# Nanobody replacements against Anaplasma ribosome-binding factor A

Target, ribosome-binding factor A from Anaplasma: MIAFTPSAGLRSLKVASVLKRALAQLFIREFYDLSSMLSISGVKVSEDTRNATVFVAIGDKSVDGDEVVAALNDASNSIRRAVFRYLKLRYVPRLHFKLDVEFDNFLRISEIMATTK

Starting nanobody, numbered sequentially along the chain: EVQLVESGGGLVQPGGSLRLSCAASGFTIVLYSMSWVRQAPGKGLEWIGRIDIVDSTDYNPSLKSLVTISRDNSKNTLYLQMNSLRAEDTATYYCARVQGTDPGPPDPLEALGYWGQGTTVTVSS

Structure prediction before any mutation:
């Protein structure tokens, strides 16, 4: 009898979904000023569920996205501890923040379309 | 156009308390990690502590019981509360915007972003 075991990819997708929701809730409830200036556009979790890449979108073109992402990564351990404490999750992967270049491209394309007839 | 302006320094008696302010303009303070550093006359820079974008603080262990860093995002202002002041706390105090780094305290000599002009605190009987 072959026992069915969910693949690591399915576990990673479930953790990613939970983590995305947890980060969004944390920012809205505890760090409202951050939630008004950036959004979590996606989360990808490694197969061993020890690492997560968190994609962020920053809608204000006057803000240097690379500097904000650097500040998020500087605070990554603090954010991880806050998610763990605030939402009572038993395990939180290490967080690595990256700028979502597809969201930035969408905003740039929308501005080009608005300035061209 | 990024500016940091410290204020609140002055003369204080030993054992006293003082709160320093750092008014930020040209950027939104909540989006950045911020630090306080000081320089006593004739000495090098000494890192006091840092506050990150989720208000978690990290302090120089030798000062941890004496200082508290906070900010008021609605006023775009960083604060340093100092208690039980001693003569050796006489220094010029600066706030700085931290360059993004890995976890741990930034190298106070290498983690230079934008700095304020400083405010001088004199602790004297």
């Amino acid at each position: 009898m072959i026992a069915f075991t969910p693949s690591a990819g399915l576990r990673s997708l479930k953790v990613a979904s939970v983590l995305k929701r947890a980060l969004a809730q944390l920012f809205i409830r505890e760090f409202y000023d951050l939630s008004s200036m950036l959004s979590i556009s996606g989360v990808k979790v490694s197969e061993d569920t020890r690492n997560a890449t968190v994609f962020v979108a920053i809608g204000d073109k006057s803000v240097d996205g690379d500097e904000v992402v650097a500040a998020l990564n500087d605070a990554s351990n603090s954010i991880r501890r806050a998610v763990f404490r605030y939402l009572k999750l038993r395990y939180v992967p290490r967080l690595h923040f990256k700028l979502d270049v597809e969201f930035d491209n969408f905003l740039r394309i929308s501005e080009i379309m608005a300035t061209t007839k | 156009e990024v500016q940091l302006v410290e204020s609140g320094g002055g003369l204080v008696q030993p054992g006293g308390s003082l709160r320093l302010s750092c008014a930020a303009s040209g950027f939104t303070i909540v989006l950045y990690s911020m630090s306080w550093v000081r320089q006593a006359p004739g000495k090098g820079l000494e890192w006091i502590g840092r506050i990150d974008i989720v208000d978690s603080t990290d302090y120089n262990p030798s000062l941890k019981s004496l200082v508290t860093i906070s900010r008021d995002n609605s006023k775009n202002t960083l604060y340093l509360q100092m208690n039980s002041l001693r003569a050796e706390d006489t220094a010029t105090y600066y706030c700085a915007r931290v360059q993004g780094t890995d976890p741990g305290p930034p190298d106070p000599l290498e983690a230079l972003g934008y700095w304020g002009q400083g405010t001088t605190v004199t602790v004297s009987s």

All structures and binding effects described here come from computational predictions of the complex, and none has been measured.

## I29F, L31F, G100L and P103K

Together, I29F, L31F, G100L and P103K give a predicted gain, and this mutant becomes the current lead. In CDR1, the new F31 keeps leucine's contacts with target M37 and V63 and also reaches L34 and V68. In CDR3, G100 only grazes target A70, whereas L100 lies against A70, A71 and D74. Binder positions 29 and 103 make no lasting contact before or after. The added nonpolar packing plausibly outweighs the lost salt bridge between binder R97 and target E67, though this mutant cannot separate the replacements.

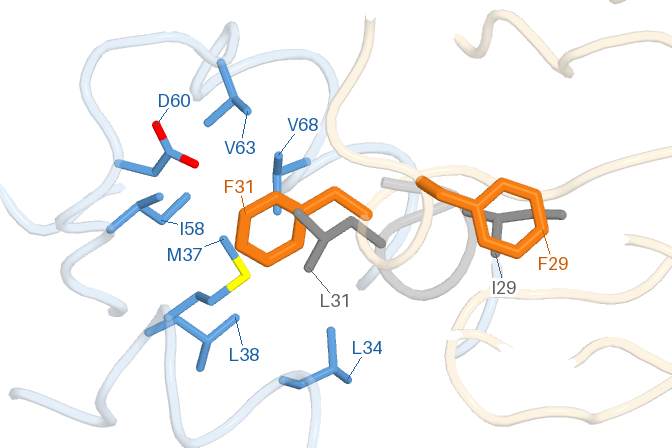
L31F and I29F near target L34, M37, V63 and V68, with old side chains gray, new ones orange and target residues blue. Here and below, any dashes link polar atoms that lie close in one sampled model; the description keeps to bonds found in a majority of the models.

## Y32H, V54M, R97V and Q99Y

The mutant carrying Y32H, V54M, R97V and Q99Y ranks far lower. In the current lead, Y32 hydrogen-bonds to target E67, binder R97 and Q99 brush the same glutamate, and binder V54 rests against target F31 and I79. The mutant cannot be placed reliably on the target, so there are no new contacts to explain the loss.

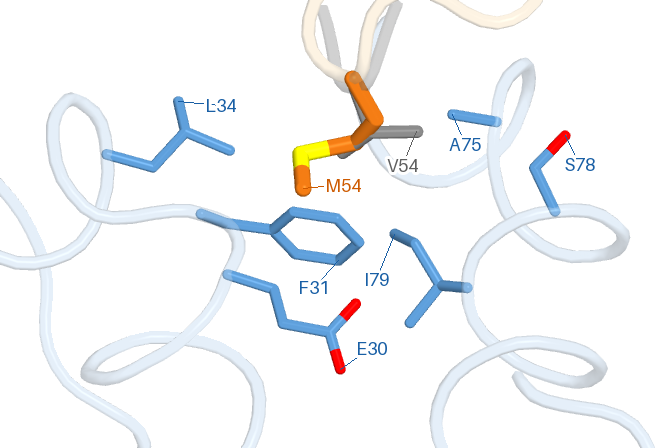
V54M near target F31 and I79, with the mutant laid onto the earlier design's pose.

## S33V

S33V is expected to enhance affinity and is carried into the current lead. Serine and valine both make only glancing contact with target D74, so the contacts do not explain the gain. The branched valine may help hold CDR1 in a suitable shape.

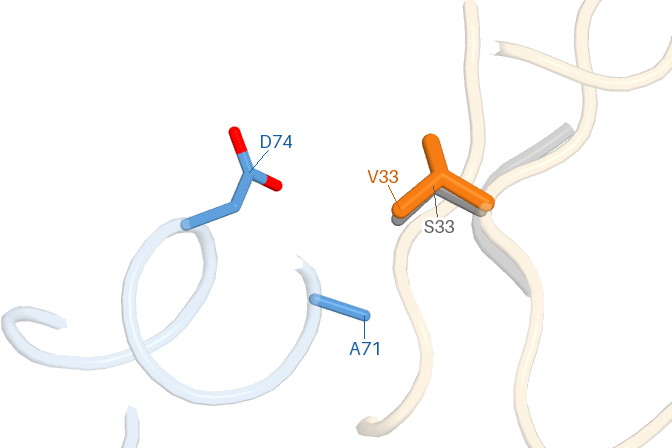
S33V beside target A71 and D74.

## R50N, V54L, S56V and L100R

With R50N, V54L, S56V and L100R, the modelled interaction gets much weaker. CDR2 loses both the salt bridge from R50 to target D74 and the hydrogen bond from S56 to target S78, and some CDR1 packing goes too. The new R100 forms its own salt bridge with target D74, and binder L54 adds contact with target S78, but these apparently cannot make up the difference.

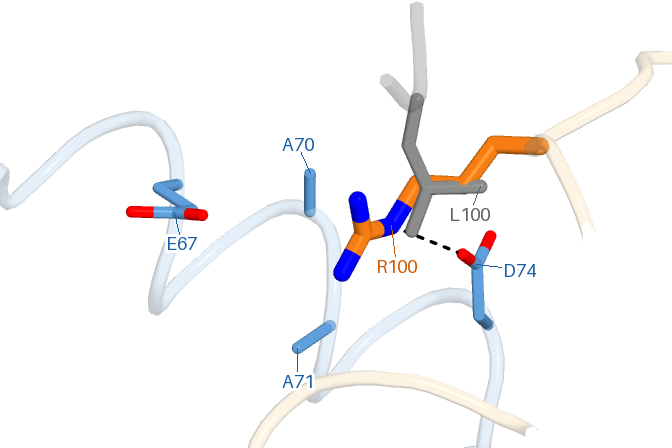
L100R alongside target A70, A71 and D74.

## T28R, V30S, F31L and Q99D

Combining T28R, V30S, F31L and Q99D brings a large predicted loss. Binder R28 gains a salt bridge with target D60, but positions 28, 30 and 31 let go of target V63, L34 and V68, respectively. Binder D99 also puts a negative charge near target E67, and framework N73 loses its hydrogen bond to target D33. Thinner hydrophobic packing and charge repulsion probably cost more than the new ion pair returns.

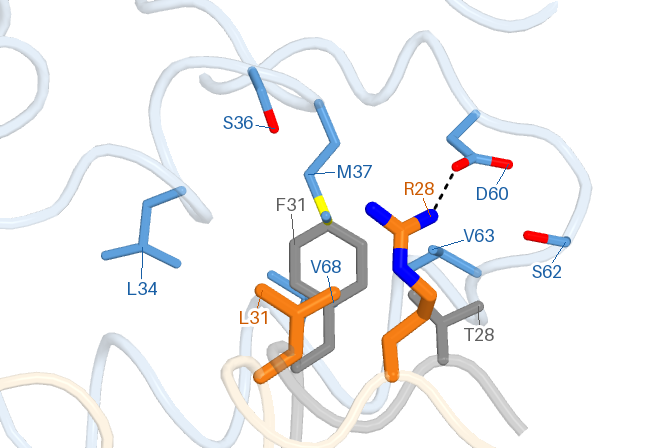
F31L and T28R among target M37, D60, V63 and V68.

## T28S, D52N, I53L and Q99N

The T28S, D52N, I53L and Q99N mutant is predicted to bind far worse. Binder S28 trades packing against target M37 and V63 for a hydrogen bond to D60. Binder N52 removes a like-charge pairing with target D74, L53 meets the same target residues as isoleucine (L34, A71 and L72), and N99 just skims target E67. These modest changes do not account for so large a drop.

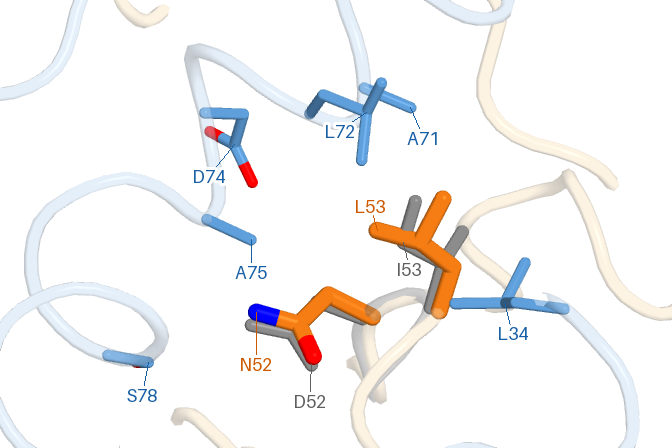
I53L and D52N facing target L34, A71, L72, D74 and A75.

## T28K, F31Y, D52N and Q99D

T28K, F31Y, D52N and Q99D are together expected to reduce affinity sharply. Binder K28 leaves target M37 for a salt bridge with D60 and a hydrogen bond to S62. Binder N52 hydrogen-bonds to target S78, while D99 finds no regular partner. The new Y31 keeps phenylalanine's contacts but brings a hydroxyl into a nonpolar patch. Stripping water from that group may be costly, although its effect is not isolated here.

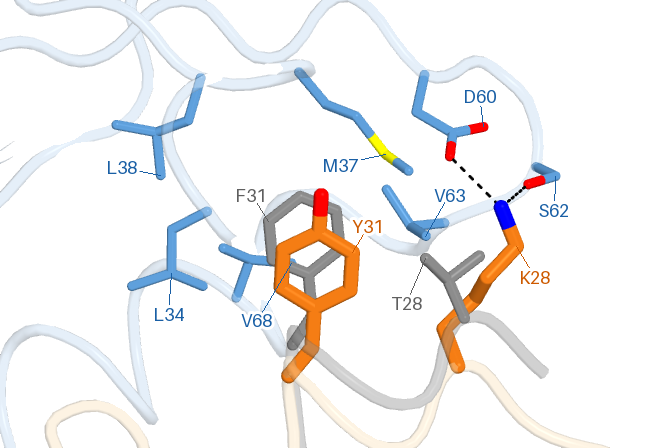
F31Y and T28K near target L34, M37, D60, S62 and V63.

## V33A

On its own, V33A ranks lower than the current lead. Alanine grazes target D74 just as valine does, but binder T28 loses its packing with target V63 and binder Y32 its packing with target E67. Binder D52 exchanges its close approach to target D74 for a hydrogen bond to target S78, which does not rescue the mutant. This fits the idea that valine supports the neighbouring CDR1 residues.

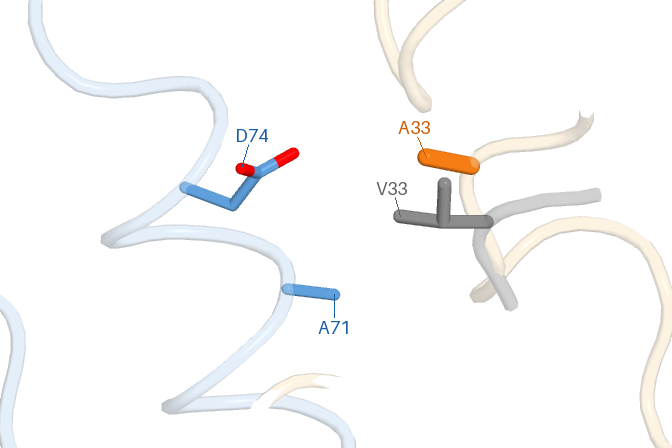
V33A next to target A71 and D74.

## T28N, F31L, I53L and L100G

A large predicted loss follows from T28N, F31L, I53L and L100G. Glycine gives up the leucine's packing along target A70, A71 and D74. Binder L31 shifts from target L34, M37 and V63 toward E67 and A71, binder L53 swaps target L72 for A75, and N28 hardly reaches target M37. The salt bridge from binder R50 to target D74 also disappears, suggesting that changing several nonpolar anchors unsettles the wider interface.

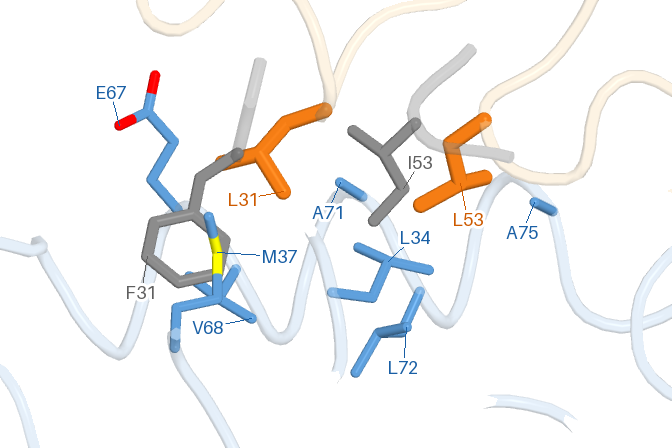
F31L and I53L with target L34, E67, V68, A71 and A75.

## V33R

V33R alone makes the modelled interaction much weaker. Arginine presses against target A71 and D74, while binder L100 loses target D74 and picks up E67. Despite the nearby aspartate, the new arginine forms no salt bridge. The likely problem is crowding by a long, charged side chain where a compact one fits.

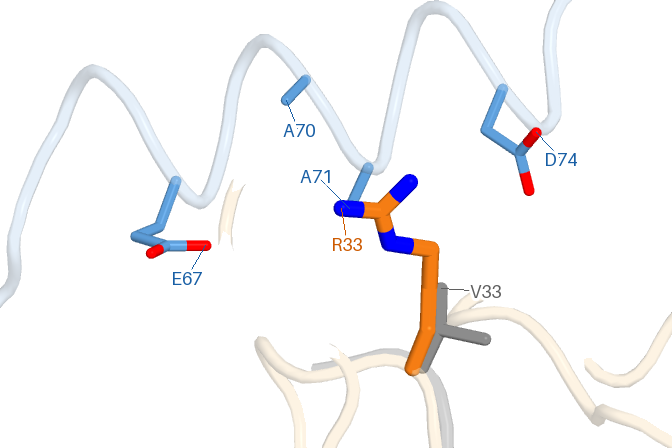
V33R close to target E67, A71 and D74.

## V30I, F31W, Y32F and R50S

With V30I, F31W, Y32F and R50S, the nanobody is predicted to bind much worse. Binder I30 keeps valine's contacts, and W31 extends to target L38. However, F32 lacks the hydroxyl to hydrogen-bond with target E67, S50 cannot form the salt bridge with target D74, and binder T28 comes off target M37 and V63. Those losses seem to exceed anything the larger ring offers.

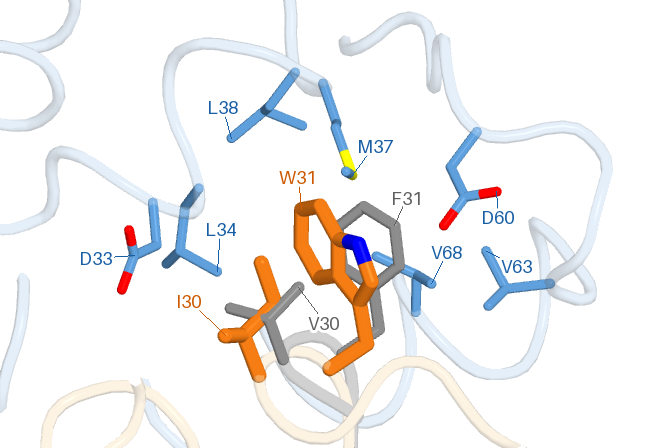
F31W and V30I among target D33, L34, M37 and L38.

## F31L

Reverting position 31 alone, with F31L, gives a predicted loss. Leucine still touches target M37, V63 and V68 but no longer reaches L34. This isolates a replacement from the first mutant and supports a contribution from phenylalanine, whose broad ring probably covers the hydrophobic patch more completely.

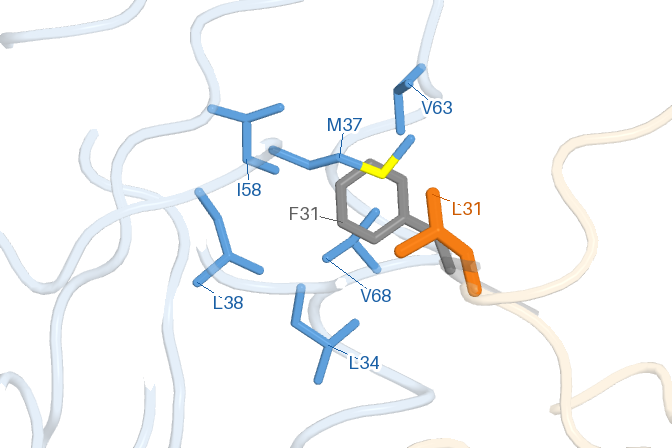
F31L against target L34, M37, V63 and V68.

## F31W, V33T, R50Y and S56H

The combination of F31W, V33T, R50Y and S56H ranks far below the current lead. Binder W31 gains target L38 and L72 but loses V63. Binder T33 hydrogen-bonds to target D74, while Y50 gives up the salt bridge to it, and H56 leans on target S78 without serine's hydrogen bond. A neutral hydrogen bond to the aspartate may be a poor substitute for arginine's charge.

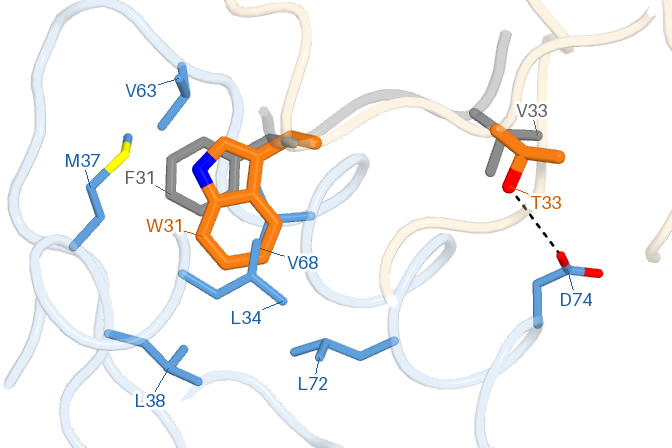
F31W and V33T near target L38, V63, L72 and D74.

## T28V

T28V leaves predicted binding about the same, so the current lead keeps threonine. The two side chains are similar in shape, and both sit against target M37 and V63. The threonine hydroxyl therefore appears dispensable.

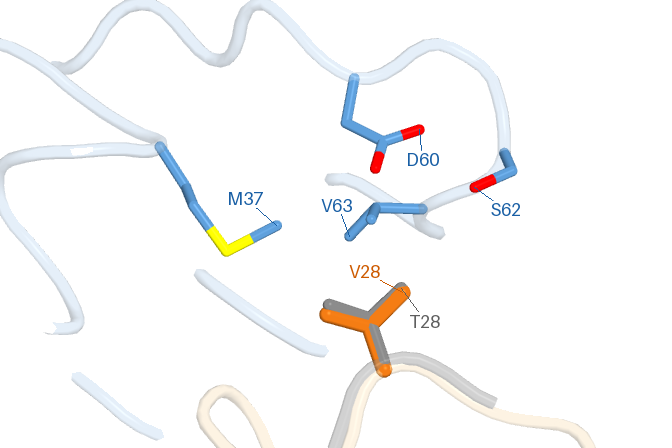
T28V beside target M37 and V63.

## Q99D

By itself, Q99D is expected to reduce affinity. Neither side chain holds a steady contact with the target, so direct contacts offer no explanation. Longer-range repulsion from target E67 is possible, since binder D99 approaches it in an earlier mutant.

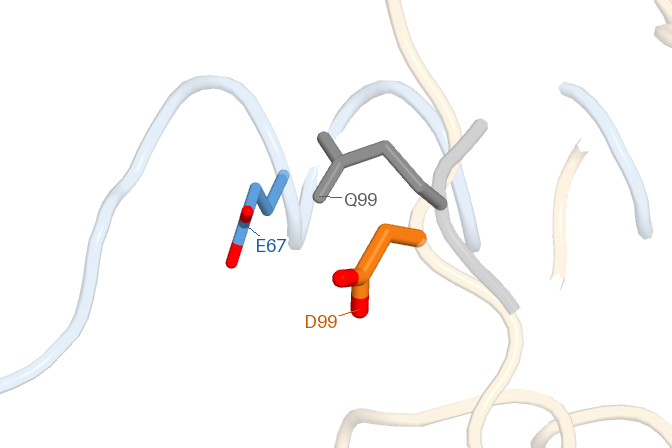
Q99D shown with target E67.

## R50D

The single replacement R50D causes a large predicted loss. The salt bridge to target D74 vanishes, and the new aspartate finds no partner. Earlier mutants that replace R50 also fare badly, which points to this ion pair as a key interaction, though reversing the charge may carry an additional penalty.

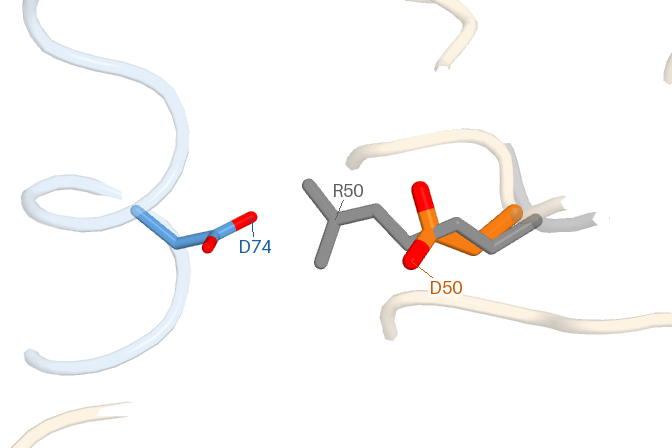
R50D shown with target D74.

## Y32H, V33F, R50N and L100H

The modelled interaction weakens greatly with Y32H, V33F, R50N and L100H. Binder H32 loses contact with target E67, N50 drops the salt bridge to target D74, and H100 retains only target A71. The bulky F33 does meet target D74 and A75, but that seems little compensation for contacts lost across all the CDRs.

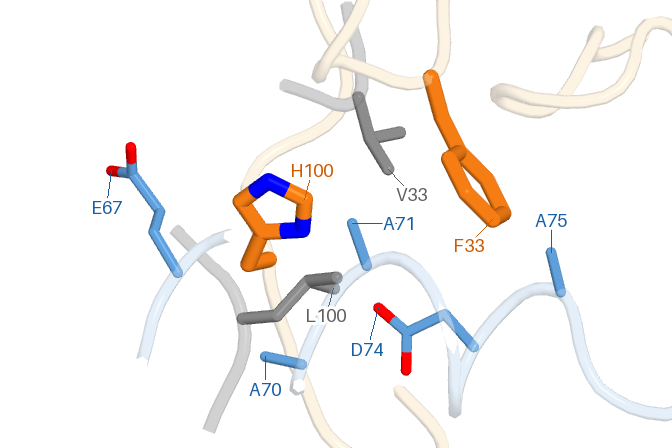
L100H and V33F along target A70, A71, D74 and A75.

## T28W, R50H, I53L and V54W

The mutant with T28W, R50H, I53L and V54W ranks far lower. It has no reliable predicted pose, so its contacts are unknown. It removes the arginine that pairs with target D74 and puts tryptophans where small side chains meet target M37 and V63 (binder position 28) and target F31 and I79 (binder position 54). Lost charge and excess bulk are both plausible causes.

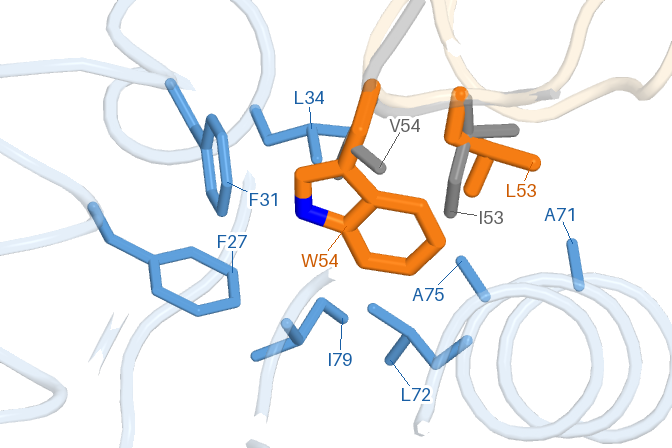
V54W and I53L near target F31, L34, L72 and I79, with the mutant laid onto the earlier design's pose.

## The resulting design and what the target wants

The best design carries I29F, L31F, S33V, G100L and P103K. It ranks far higher than the starting nanobody, and its interface is predicted with confidence.

Final sequence: EVQLVESGGGLVQPGGSLRLSCAASGFTFVFYVMSWVRQAPGKGLEWIGRIDIVDSTDYNPSLKSLVTISRDNSKNTLYLQMNSLRAEDTATYYCARVQLTDKGPPDPLEALGYWGQGTTVTVSS

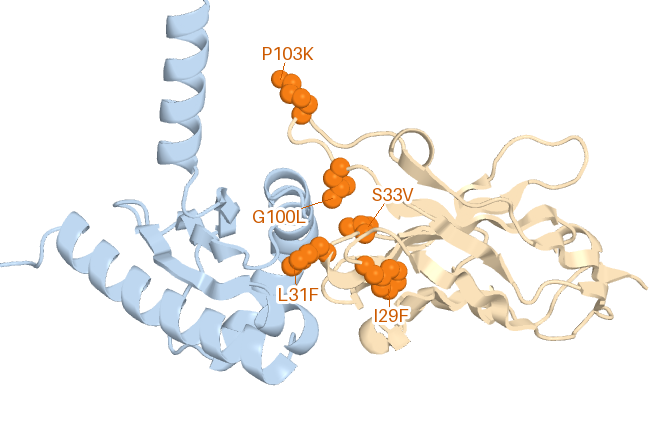
The whole final complex, with the target pale blue, the binder pale orange and the side chains that differ from the start as orange spheres.

The predictions favor a binder that covers this target's nonpolar surface with well-fitted hydrophobic side chains. Phenylalanine at position 31 spans target L34, M37, V63 and V68 and outranks leucine. Binder L100 covers target A70, A71 and D74, while binder V30, I53 and V54 extend the packing, though none of these is tested alone. Threonine and valine serve about equally at binder position 28. At binder position 33, valine outranks serine, alanine and arginine despite making little direct contact.

Among polar contacts, the predictions most clearly favor keeping binder R50 paired with target D74. The best design also retains hydrogen bonds from binder Y32, S56 and N73 to target E67, S78 and D33, respectively, although their individual value is untested.

The binder changes to avoid are an aspartate at 50 or 99, an arginine at 33, and shrinking F31 or V33. Mutants with tryptophan or tyrosine at 31, or with new salt bridges from 28 or 100, all rank far lower, but each also carries other replacements. In these predictions, adding a contact does not rescue a mutant that gives up the R50 salt bridge.